# Changing a nanobody against an AraC-type DNA-binding domain

Target, an AraC-type DNA-binding domain-containing protein from Eubacteriales (possibly a single domain of it): MNTTTLKSVFKAVYGMPIASYMKEYRMKLASNMLLQEDKSISELAAAVGYKSQSKFTSAFRDIFQILPTAYQKQVSYTNALANA

Starting nanobody (VHH): QVQLQESGGGLVQAGGSLRLSCVASGRTIKNFLFVWFRQAPGKERKFVAAILLFFIRYAESVKGRFTISRDNAKNTVHLQMNSLKPEDTAVYYCHSREVVTGDTYWGKGTQVTVSS

Modelled complex:
């Protein structure tokens, strides 16, 4: 398959470049994984396909406007409220 | 500064439904934690439900009956309350926490009364 044709069809159908769609998908997966385990941020980045923790962190913040570690802290805070 | 205003409370018969809203003003609240608490007369304030991005948590007593959601375009968080019971009678408070500062915000509350 021609990659230029795939990118054009994808953008026409979904209203965004395929790379942007995949970035949002990976960040959504990461946000769900942060809820379930005390994995390090580097382990989580690798699990969703990032080789660099700093690039993962930037992508997460770009999509969600919150750092992954700050997101984890808010989840922990919420769980403490729910268990009190 | 963020101000929170709850609405949608009232009197309803057991088995009925109410939809609470919490409207935030002052700043964009897309990445803030939102929590509903409730407080019955003479009792401690109790956790009901929370939402942050895709993370949602419910108190066991309301699972399957209540649904929390958010509308970021309107800076609003909702609590859909179905199959209401007299024990759900309380003042419901909207609470929010800003991640960076740790600052917390409380609404004034809205009364929900469920009659038998």
């Amino acid at each position: 398959m021609n990659t230029t044709t795939l990118k054009s069809v994808f953008k026409a159908v979904y209203g965004m470049p395929i790379a942007s769609y995949m970035k949002e998908y990976r960040m959504k997966l990461a946000s769900n994984m942060l809820l379930q385990e005390d994995k390090s941020i580097s382990e989580l980045a690798a699990a969703v396909g990032y080789k660099s923790q700093s690039k993962f962190t930037s992508a997460f913040r770009d999509i969600f406007q919150i750092l992954p570690t700050a997101y984890q802290k808010q989840v922990s805070y919420t769980n403490a409220l729910a268990n009190a | 500064q963020v101000q929170l205003q709850e609405s949608g409370g009232g009197l309803v018969q057991a088995g009925g439904s109410l939809r609470l809203s919490c409207v935030a003003s002052g700043r964009t609240i897309k990445n803030f934690l939102f929590v509903w608490f409730r407080q019955a007369p003479g009792k401690e304030r109790k956790f009901v439900a929370a939402i942050l991005l895709f993370f949602i948590r419910y108190a066991e007593s309301v699972k399957g009956r209540f649904t929390i959601s958010r509308d970021n375009a309107k800076n609003t968080v909702h609590l859909q309350m179905n199959s209401l019971k007299p024990e759900d009678t309380a003042v419901y408070y909207c609470h929010s926490r800003e991640v960076v500062t740790g600052d917390t915000y409380w609404g004034k509350g809205t009364q929900v009364t469920v009659s038998s």

Residues are numbered sequentially along each chain, without an antibody numbering scheme. All structures and binding effects described here were computed, and none was measured.

The site was mostly helical, with target Q65 and I66 in a loop. In CDR2, binder L52, L53, F54 and F55 covered a largely nonpolar surface including target L35, F64, Y71 and V75, while binder R57 hydrogen-bonded to target N79 and N83. In CDR1, binder N31 bonded to the backbone of target Q65, and binder L33 lay against target Y77. In CDR3, binder H95 and R97 bonded to target Y77 and Q74, respectively. Framework F37 and F47 met target L81.

Every change was made in the binder and compared with the reference, the best design so far, initially the starting nanobody.

## Round 1: L33N + F54D

L33N + F54D left predicted affinity about level. Binder N33 kept leucine's contact with target Y77 and added a hydrogen bond to target T78. Binder D54 gave up the ring's packing against target K28 and F64, so the effects may have offset each other.

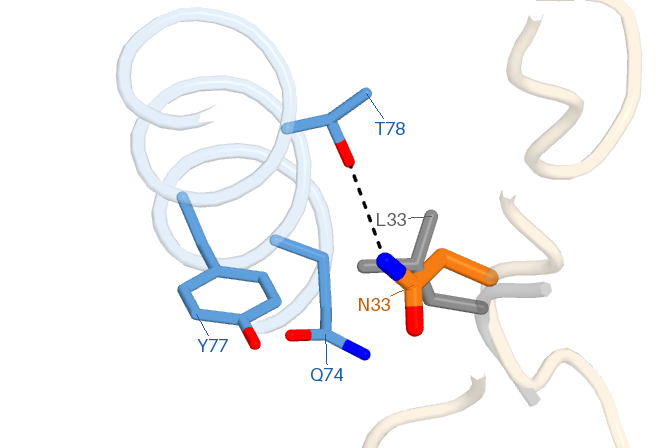
L33N beside target Q74, Y77 and T78, with the old side chain gray, the new one orange and target residues blue. In every panel, a dashed line is a polar contact in that particular model; a bond that most other predictions lack is treated as absent in the text.

## Round 2: L33Y + F55V + H95N

L33Y + F55V + H95N brought a large predicted loss. The complex could not be modelled reliably, leaving the cause unresolved. The original binder residues had all been engaged: L33 and H95 with target Y77, and F55 with target L35, Y71, V75 and T78.

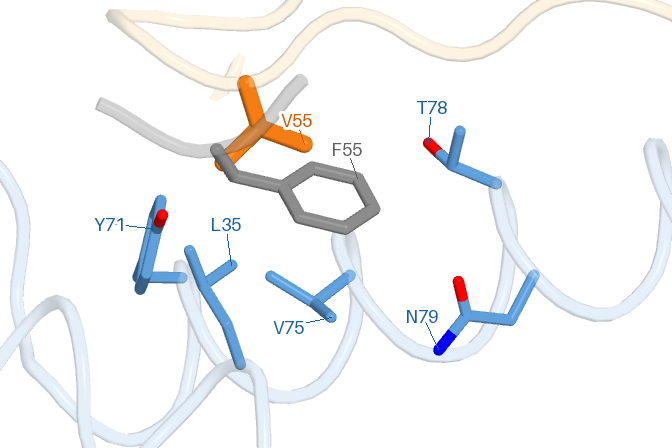
F55V with target L35, Y71, V75, T78 and N79.

## Round 3: L33D + L53Y + R97K

With L33D + L53Y + R97K, the modelled interaction got weaker. Binder D33 traded target Y77 for hydrogen bonds to Q74 and T78, and binder Y53 added one to the target F64 backbone. However, binder K97 lacked arginine's bond to target Q74, and binder N31 lost its backbone bond. The new bonds may not have repaid the cost of taking polar groups out of water.

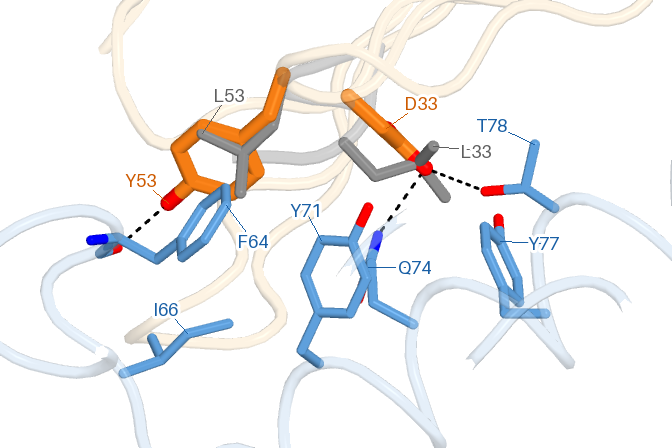
L53Y and L33D with target F64, I66, Y71, Q74, Y77 and T78.

## Round 4: L53F + F55V

Predicted affinity fell with L53F + F55V. Binder F53 extended leucine's contacts to target I66, but binder V55 reached only target S31 and L35, leaving Y71, V75 and T78. Valine was probably too short to span that surface, though the larger residue at 53 may also have contributed.

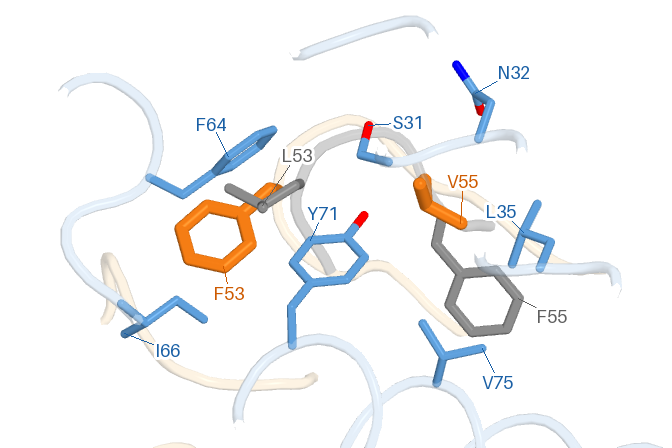
F55V and L53F with target S31, N32, L35, F64, I66, Y71 and V75.

## Round 5: A50K + L52W + F55Y

A50K + L52W + F55Y made the modelled interaction much weaker, and no dependable arrangement emerged. Binder A50 had only grazed target T78, while binder L52 and F55 had both rested against target Y71. All the replacements were larger, so crowding was a plausible but unconfirmed cause.

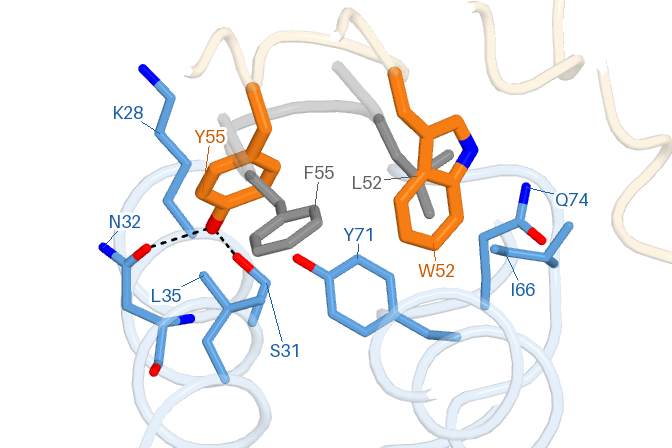
F55Y and L52W with target K28, S31, N32, L35, I66, Y71 and Q74.

## Round 6: L53W + F54D

L53W + F54D gave a predicted loss. Binder D54 formed a salt bridge with target K28, but neither it nor binder W53 retained contact with target F64. Binder L52 also left target Y71, and binder N31 lost its backbone bond. Since F54D had been tolerated in round 1, the bulky tryptophan was the likelier culprit.

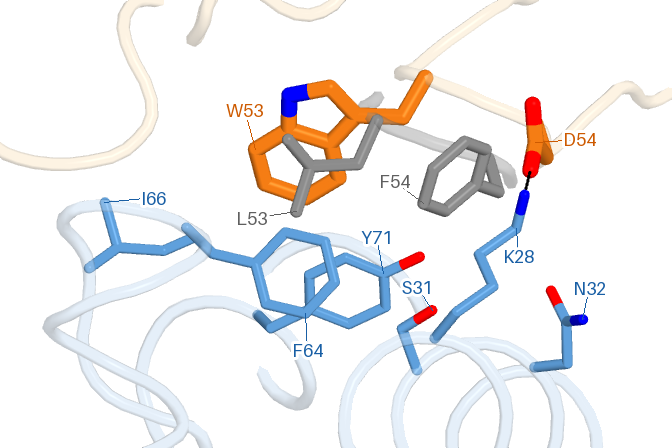
F54D and L53W with target K28, S31, N32, F64, I66 and Y71.

## Round 7: L33P + R57K

Predicted affinity held steady with L33P + R57K. Binder P33 touched target Q74 instead of Y77. Binder K57 kept arginine's bond to target N79 but not to N83, consistent with lysine's smaller polar tip. A new bond from binder K30 to the target I63 backbone may have compensated.

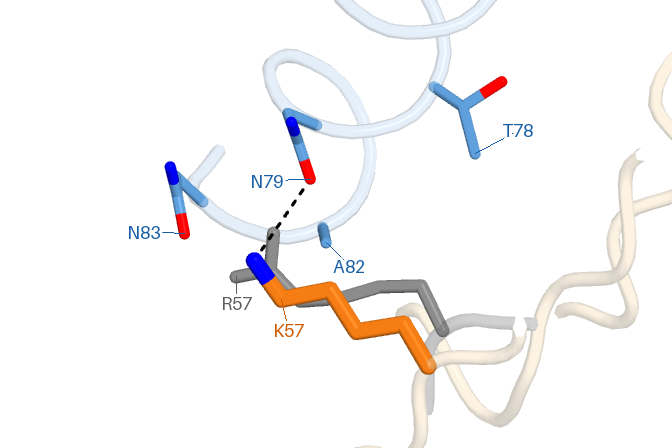
R57K with target T78, N79, A82 and N83.

## Round 8: K30Q + L53V

K30Q + L53V produced no clear predicted gain or loss. Binder Q30 settled against target Q65, which lysine had only brushed. The shorter binder V53 kept target F64 but lost Y71, suggesting that the latter contact was dispensable at this position.

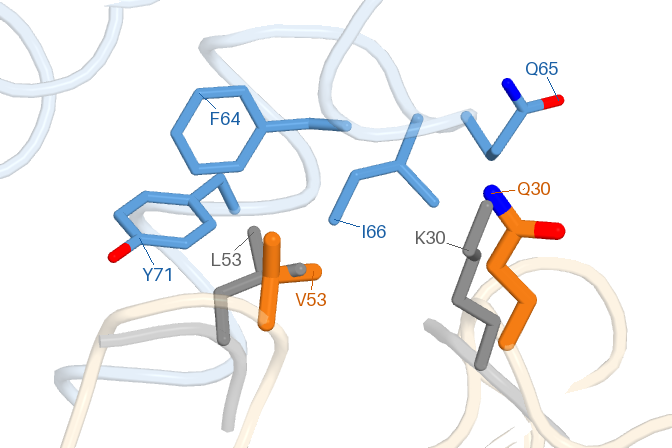
L53V and K30Q with target F64, Q65, I66 and Y71.

## Round 9: N31S + L53K

The modelled interaction was about as strong after N31S + L53K. Binder S31 still touched target Q65 but lacked the backbone bond. Binder K53 left target Y71, laid its nonpolar stem against I63 and F64, and bonded to the I63 backbone, perhaps making up the difference.

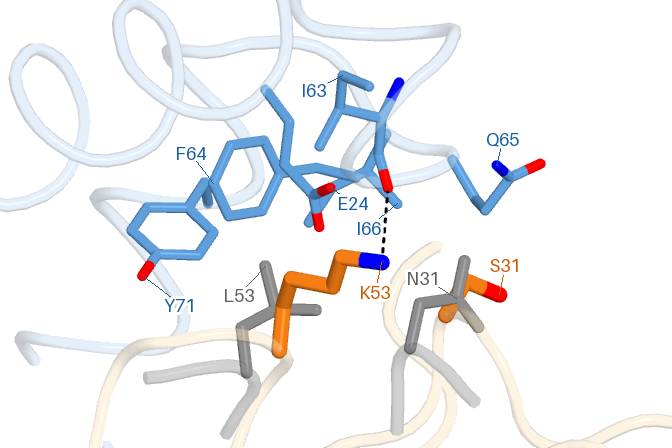
L53K and N31S with target E24, I63, F64, Q65, I66 and Y71.

## Round 10: K30Y + F55T

K30Y + F55T lowered predicted affinity. Binder Y30 gained contact with target F64. Binder T55 kept target L35 and hydrogen-bonded to Y71 but no longer covered V75 or T78, and binder R57 lost its bond to target N83. As with valine, a short side chain seemed a poor substitute for the ring.

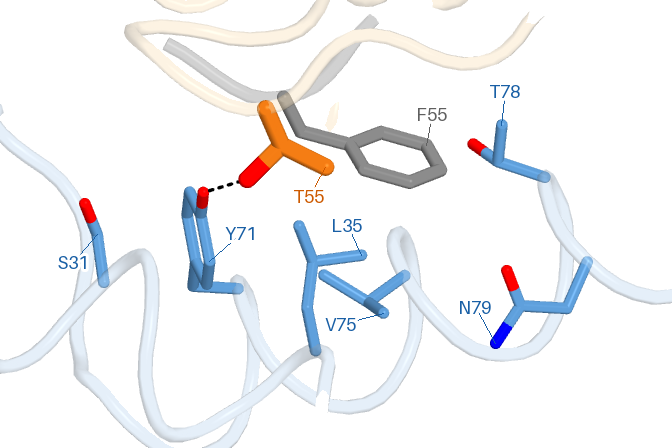
F55T with target S31, L35, Y71, V75, T78 and N79.

## Round 11: N31Y + R97S + T104S

A predicted loss followed N31Y + R97S + T104S. Binder Y31 reached target F64 but gave up the backbone bond to Q65. Binder S97 lost both the bond to target Q74 and the contact with Y77, probably for lack of reach. Binder S104 shed only a marginal contact with target Y77.

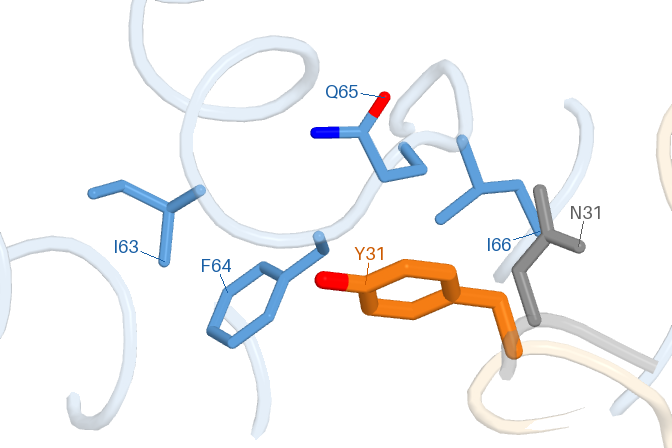
N31Y with target I63, F64, Q65 and I66.

## Round 12: K30S + N31L + F54D

K30S + N31L + F54D left the modelled interaction essentially unchanged. Binder S30 lost a faint contact with target Q65, and binder L31 touched that residue without a side chain able to hydrogen-bond. Binder D54 replaced ring packing with a salt bridge to target K28, possibly balancing those losses.

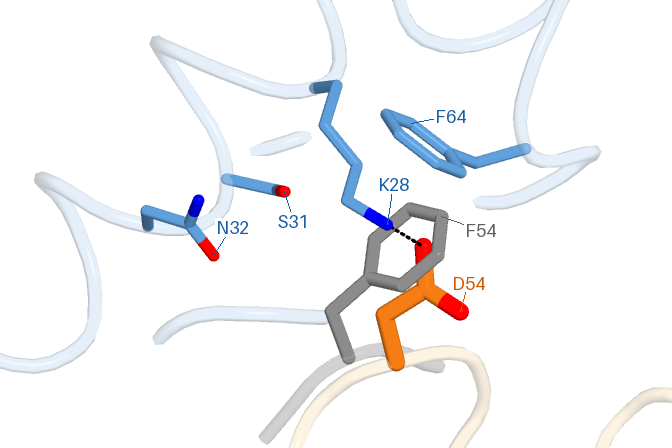
F54D with target K28, S31, N32 and F64.

## Round 13: F54D + E98D

Predicted affinity scarcely moved with F54D + E98D. Binder position 98 remained at the fringe of target Q74. Binder D54 only skimmed target K28 this time, so the phenylalanine seemed replaceable even without a salt bridge.

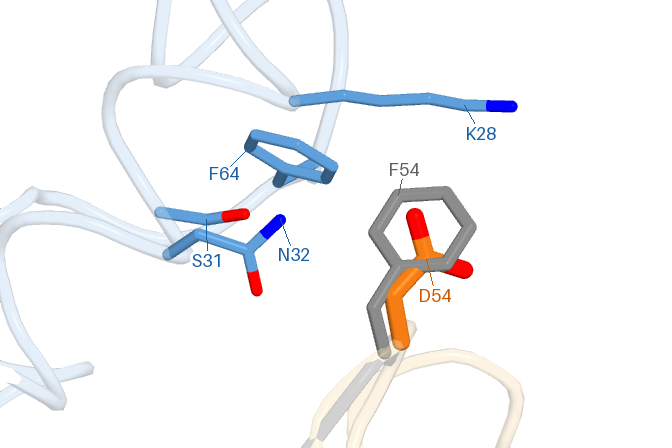
F54D with target K28, S31, N32 and F64.

## Round 14: N31Q + R97Q + V99Y

N31Q + R97Q + V99Y was about neutral for predicted affinity. Binder Q31 and Q97 lost the hydrogen bonds to target Q65 and Q74, although Q97 still lay along target Y77. Binder Y99 kept valine's contacts with target I66, A70 and Q74 and bonded to the Q65 backbone, apparently taking over that role from position 31.

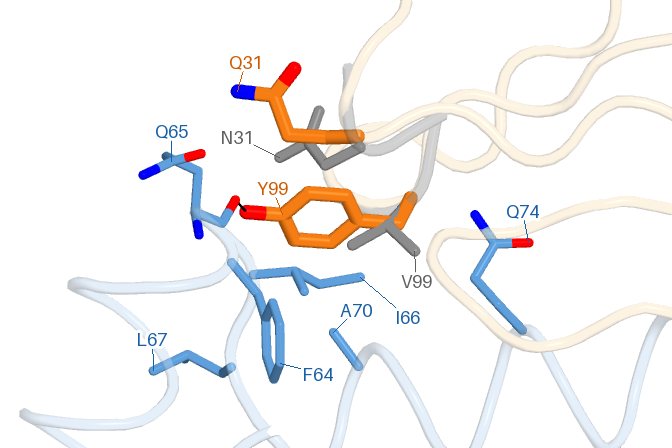
V99Y and N31Q with target F64, Q65, I66, L67, A70 and Q74.

## Round 15: F34V + G102N

F34V + G102N gave a predicted gain and became the reference. Binder position 34 made no lasting target contact before or after, and binder N102 merely brushed target Q74. Elsewhere, binder L53 reached target I66, binder R57 met target T78, and binder R97 moved its hydrogen bond from target Q74 to Y77. Direct contacts did not explain the gain, which may have come from altered loop shape.

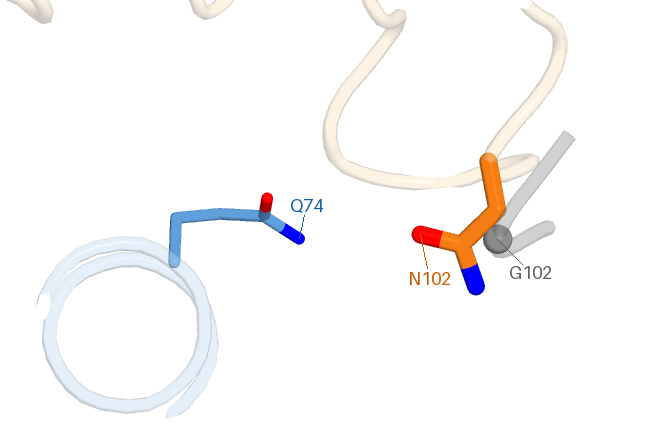
G102N with target Q74.

## Round 16: F32L + F54D + D103N

With F32L + F54D + D103N, predicted affinity rose, and these changes joined F34V + G102N in the reference. Binder D54 exchanged ring packing for a salt bridge to target K28, while binder positions 32 and 103 stayed clear of the target. Binder L33 gained target Q74 and binder V35 gained target L81, though binder F55 left target Y71. F54D had brought no gain in earlier combinations, so it could not take sole credit.

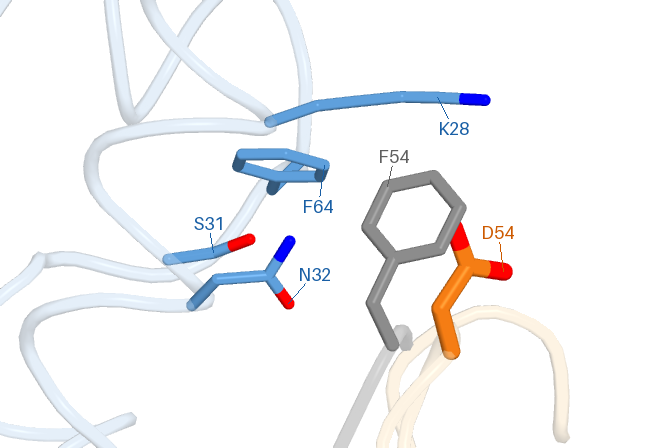
F54D with target K28, S31, N32 and F64.

## Round 17: N31I + D54K

N31I + D54K weakened the modelled interaction against this updated reference. Both binder positions disengaged, losing the backbone bond to target Q65 and the salt bridge to target K28. Binder K54 may have been repelled by that lysine, and isoleucine could not replace asparagine's side-chain bond.

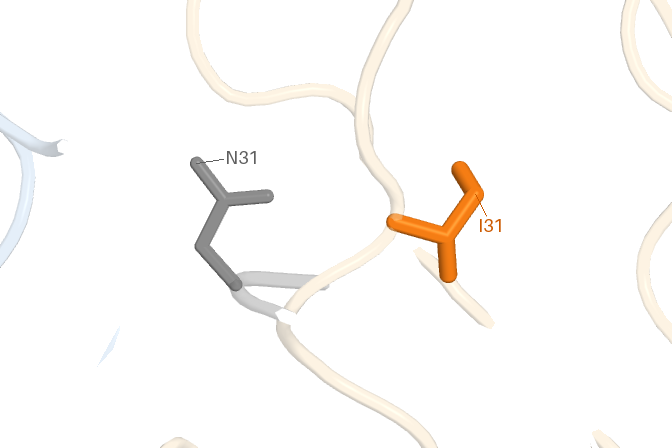
N31I with the old binder superimposed on the new pose, where no target residue lies near enough to be drawn.

## Round 18: L52F + F55M + R97F

L52F + F55M + R97F resulted in a predicted loss. Binder F52 added target I66, and binder M55 preserved contact with target L35, V75 and T78. Binder F97 kept target Y77 and a backbone bond to Q74, but lost the side-chain bond to Q74 that arginine made in this reference. Binder R57 also released target N83, so lost polar contacts may have outweighed the added packing.

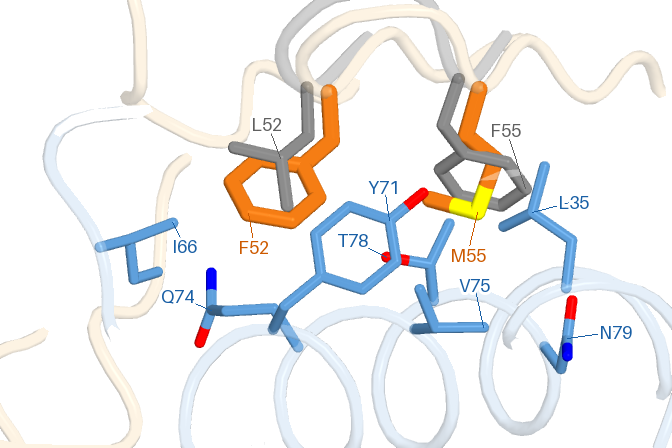
F55M and L52F with target L35, I66, Y71, Q74, V75, T78 and N79.

## Round 19: L33S + R57F

Predicted affinity dropped with L33S + R57F. Binder S33 bonded to target T78 but abandoned Q74 and Y77. Binder F57 rested against target T78, its ring unable to replace arginine's bonds to N79 and N83. The salt bridge from binder D54 also disappeared, so several losses probably contributed.

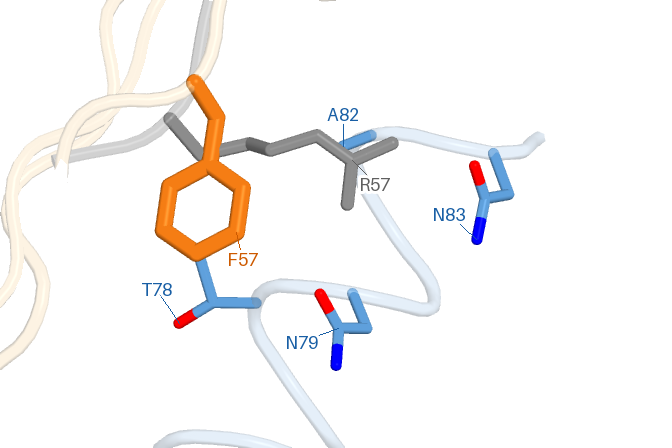
R57F with target T78, N79, A82 and N83.

## The resulting design

The best design came from round 16 and carried F32L + F34V + F54D + G102N + D103N. It showed a large predicted gain over the start, with moderate confidence in the modelled interface.

Final sequence: QVQLQESGGGLVQAGGSLRLSCVASGRTIKNLLVVWFRQAPGKERKFVAAILLDFIRYAESVKGRFTISRDNAKNTVHLQMNSLKPEDTAVYYCHSREVVTNNTYWGKGTQVTVSS

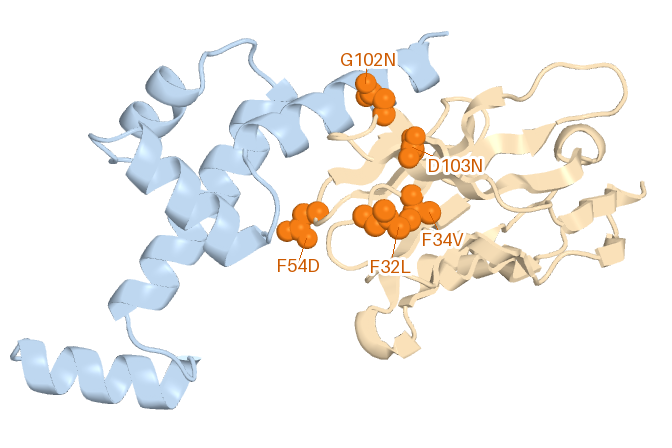
The whole final complex, with the target pale blue, the binder pale orange and side chains differing from the start as orange spheres.

## What the predictions favor

The predictions favored a nonpolar center with polar contacts around it, although no change was tested alone. Binder F55 covered target L35, V75 and T78, and binder L52 met target Y71 and Q74. Every round replacing either gave a predicted loss. Binder position 53 accepted leucine, valine or lysine beside target F64, whereas aromatic residues there always accompanied weaker modelled binding. Binder F37 and F47, both against target L81, went untested.

At the edges, the predictions favored a long hydrogen-bond donor at binder 57 for target N79 and N83, and arginine at binder 97 for target Q74 and Y77. Lysine at 57 and glutamine at 97 were tolerated alongside possible compensating contacts. Binder L33 and H95 also engaged target Y77. A bond to the target Q65 backbone, available from binder N31 or Y99, looked useful but not essential. Aspartate at binder 54 suited target K28 without ensuring a predicted gain.

The choices to avoid appeared to be short side chains at binder 55, added bulk at 52 or 53, lysine at 54, and nonpolar rings in place of either arginine. Both predicted gains included changes with little or no target contact, so loop positions outside the interface also deserved attention.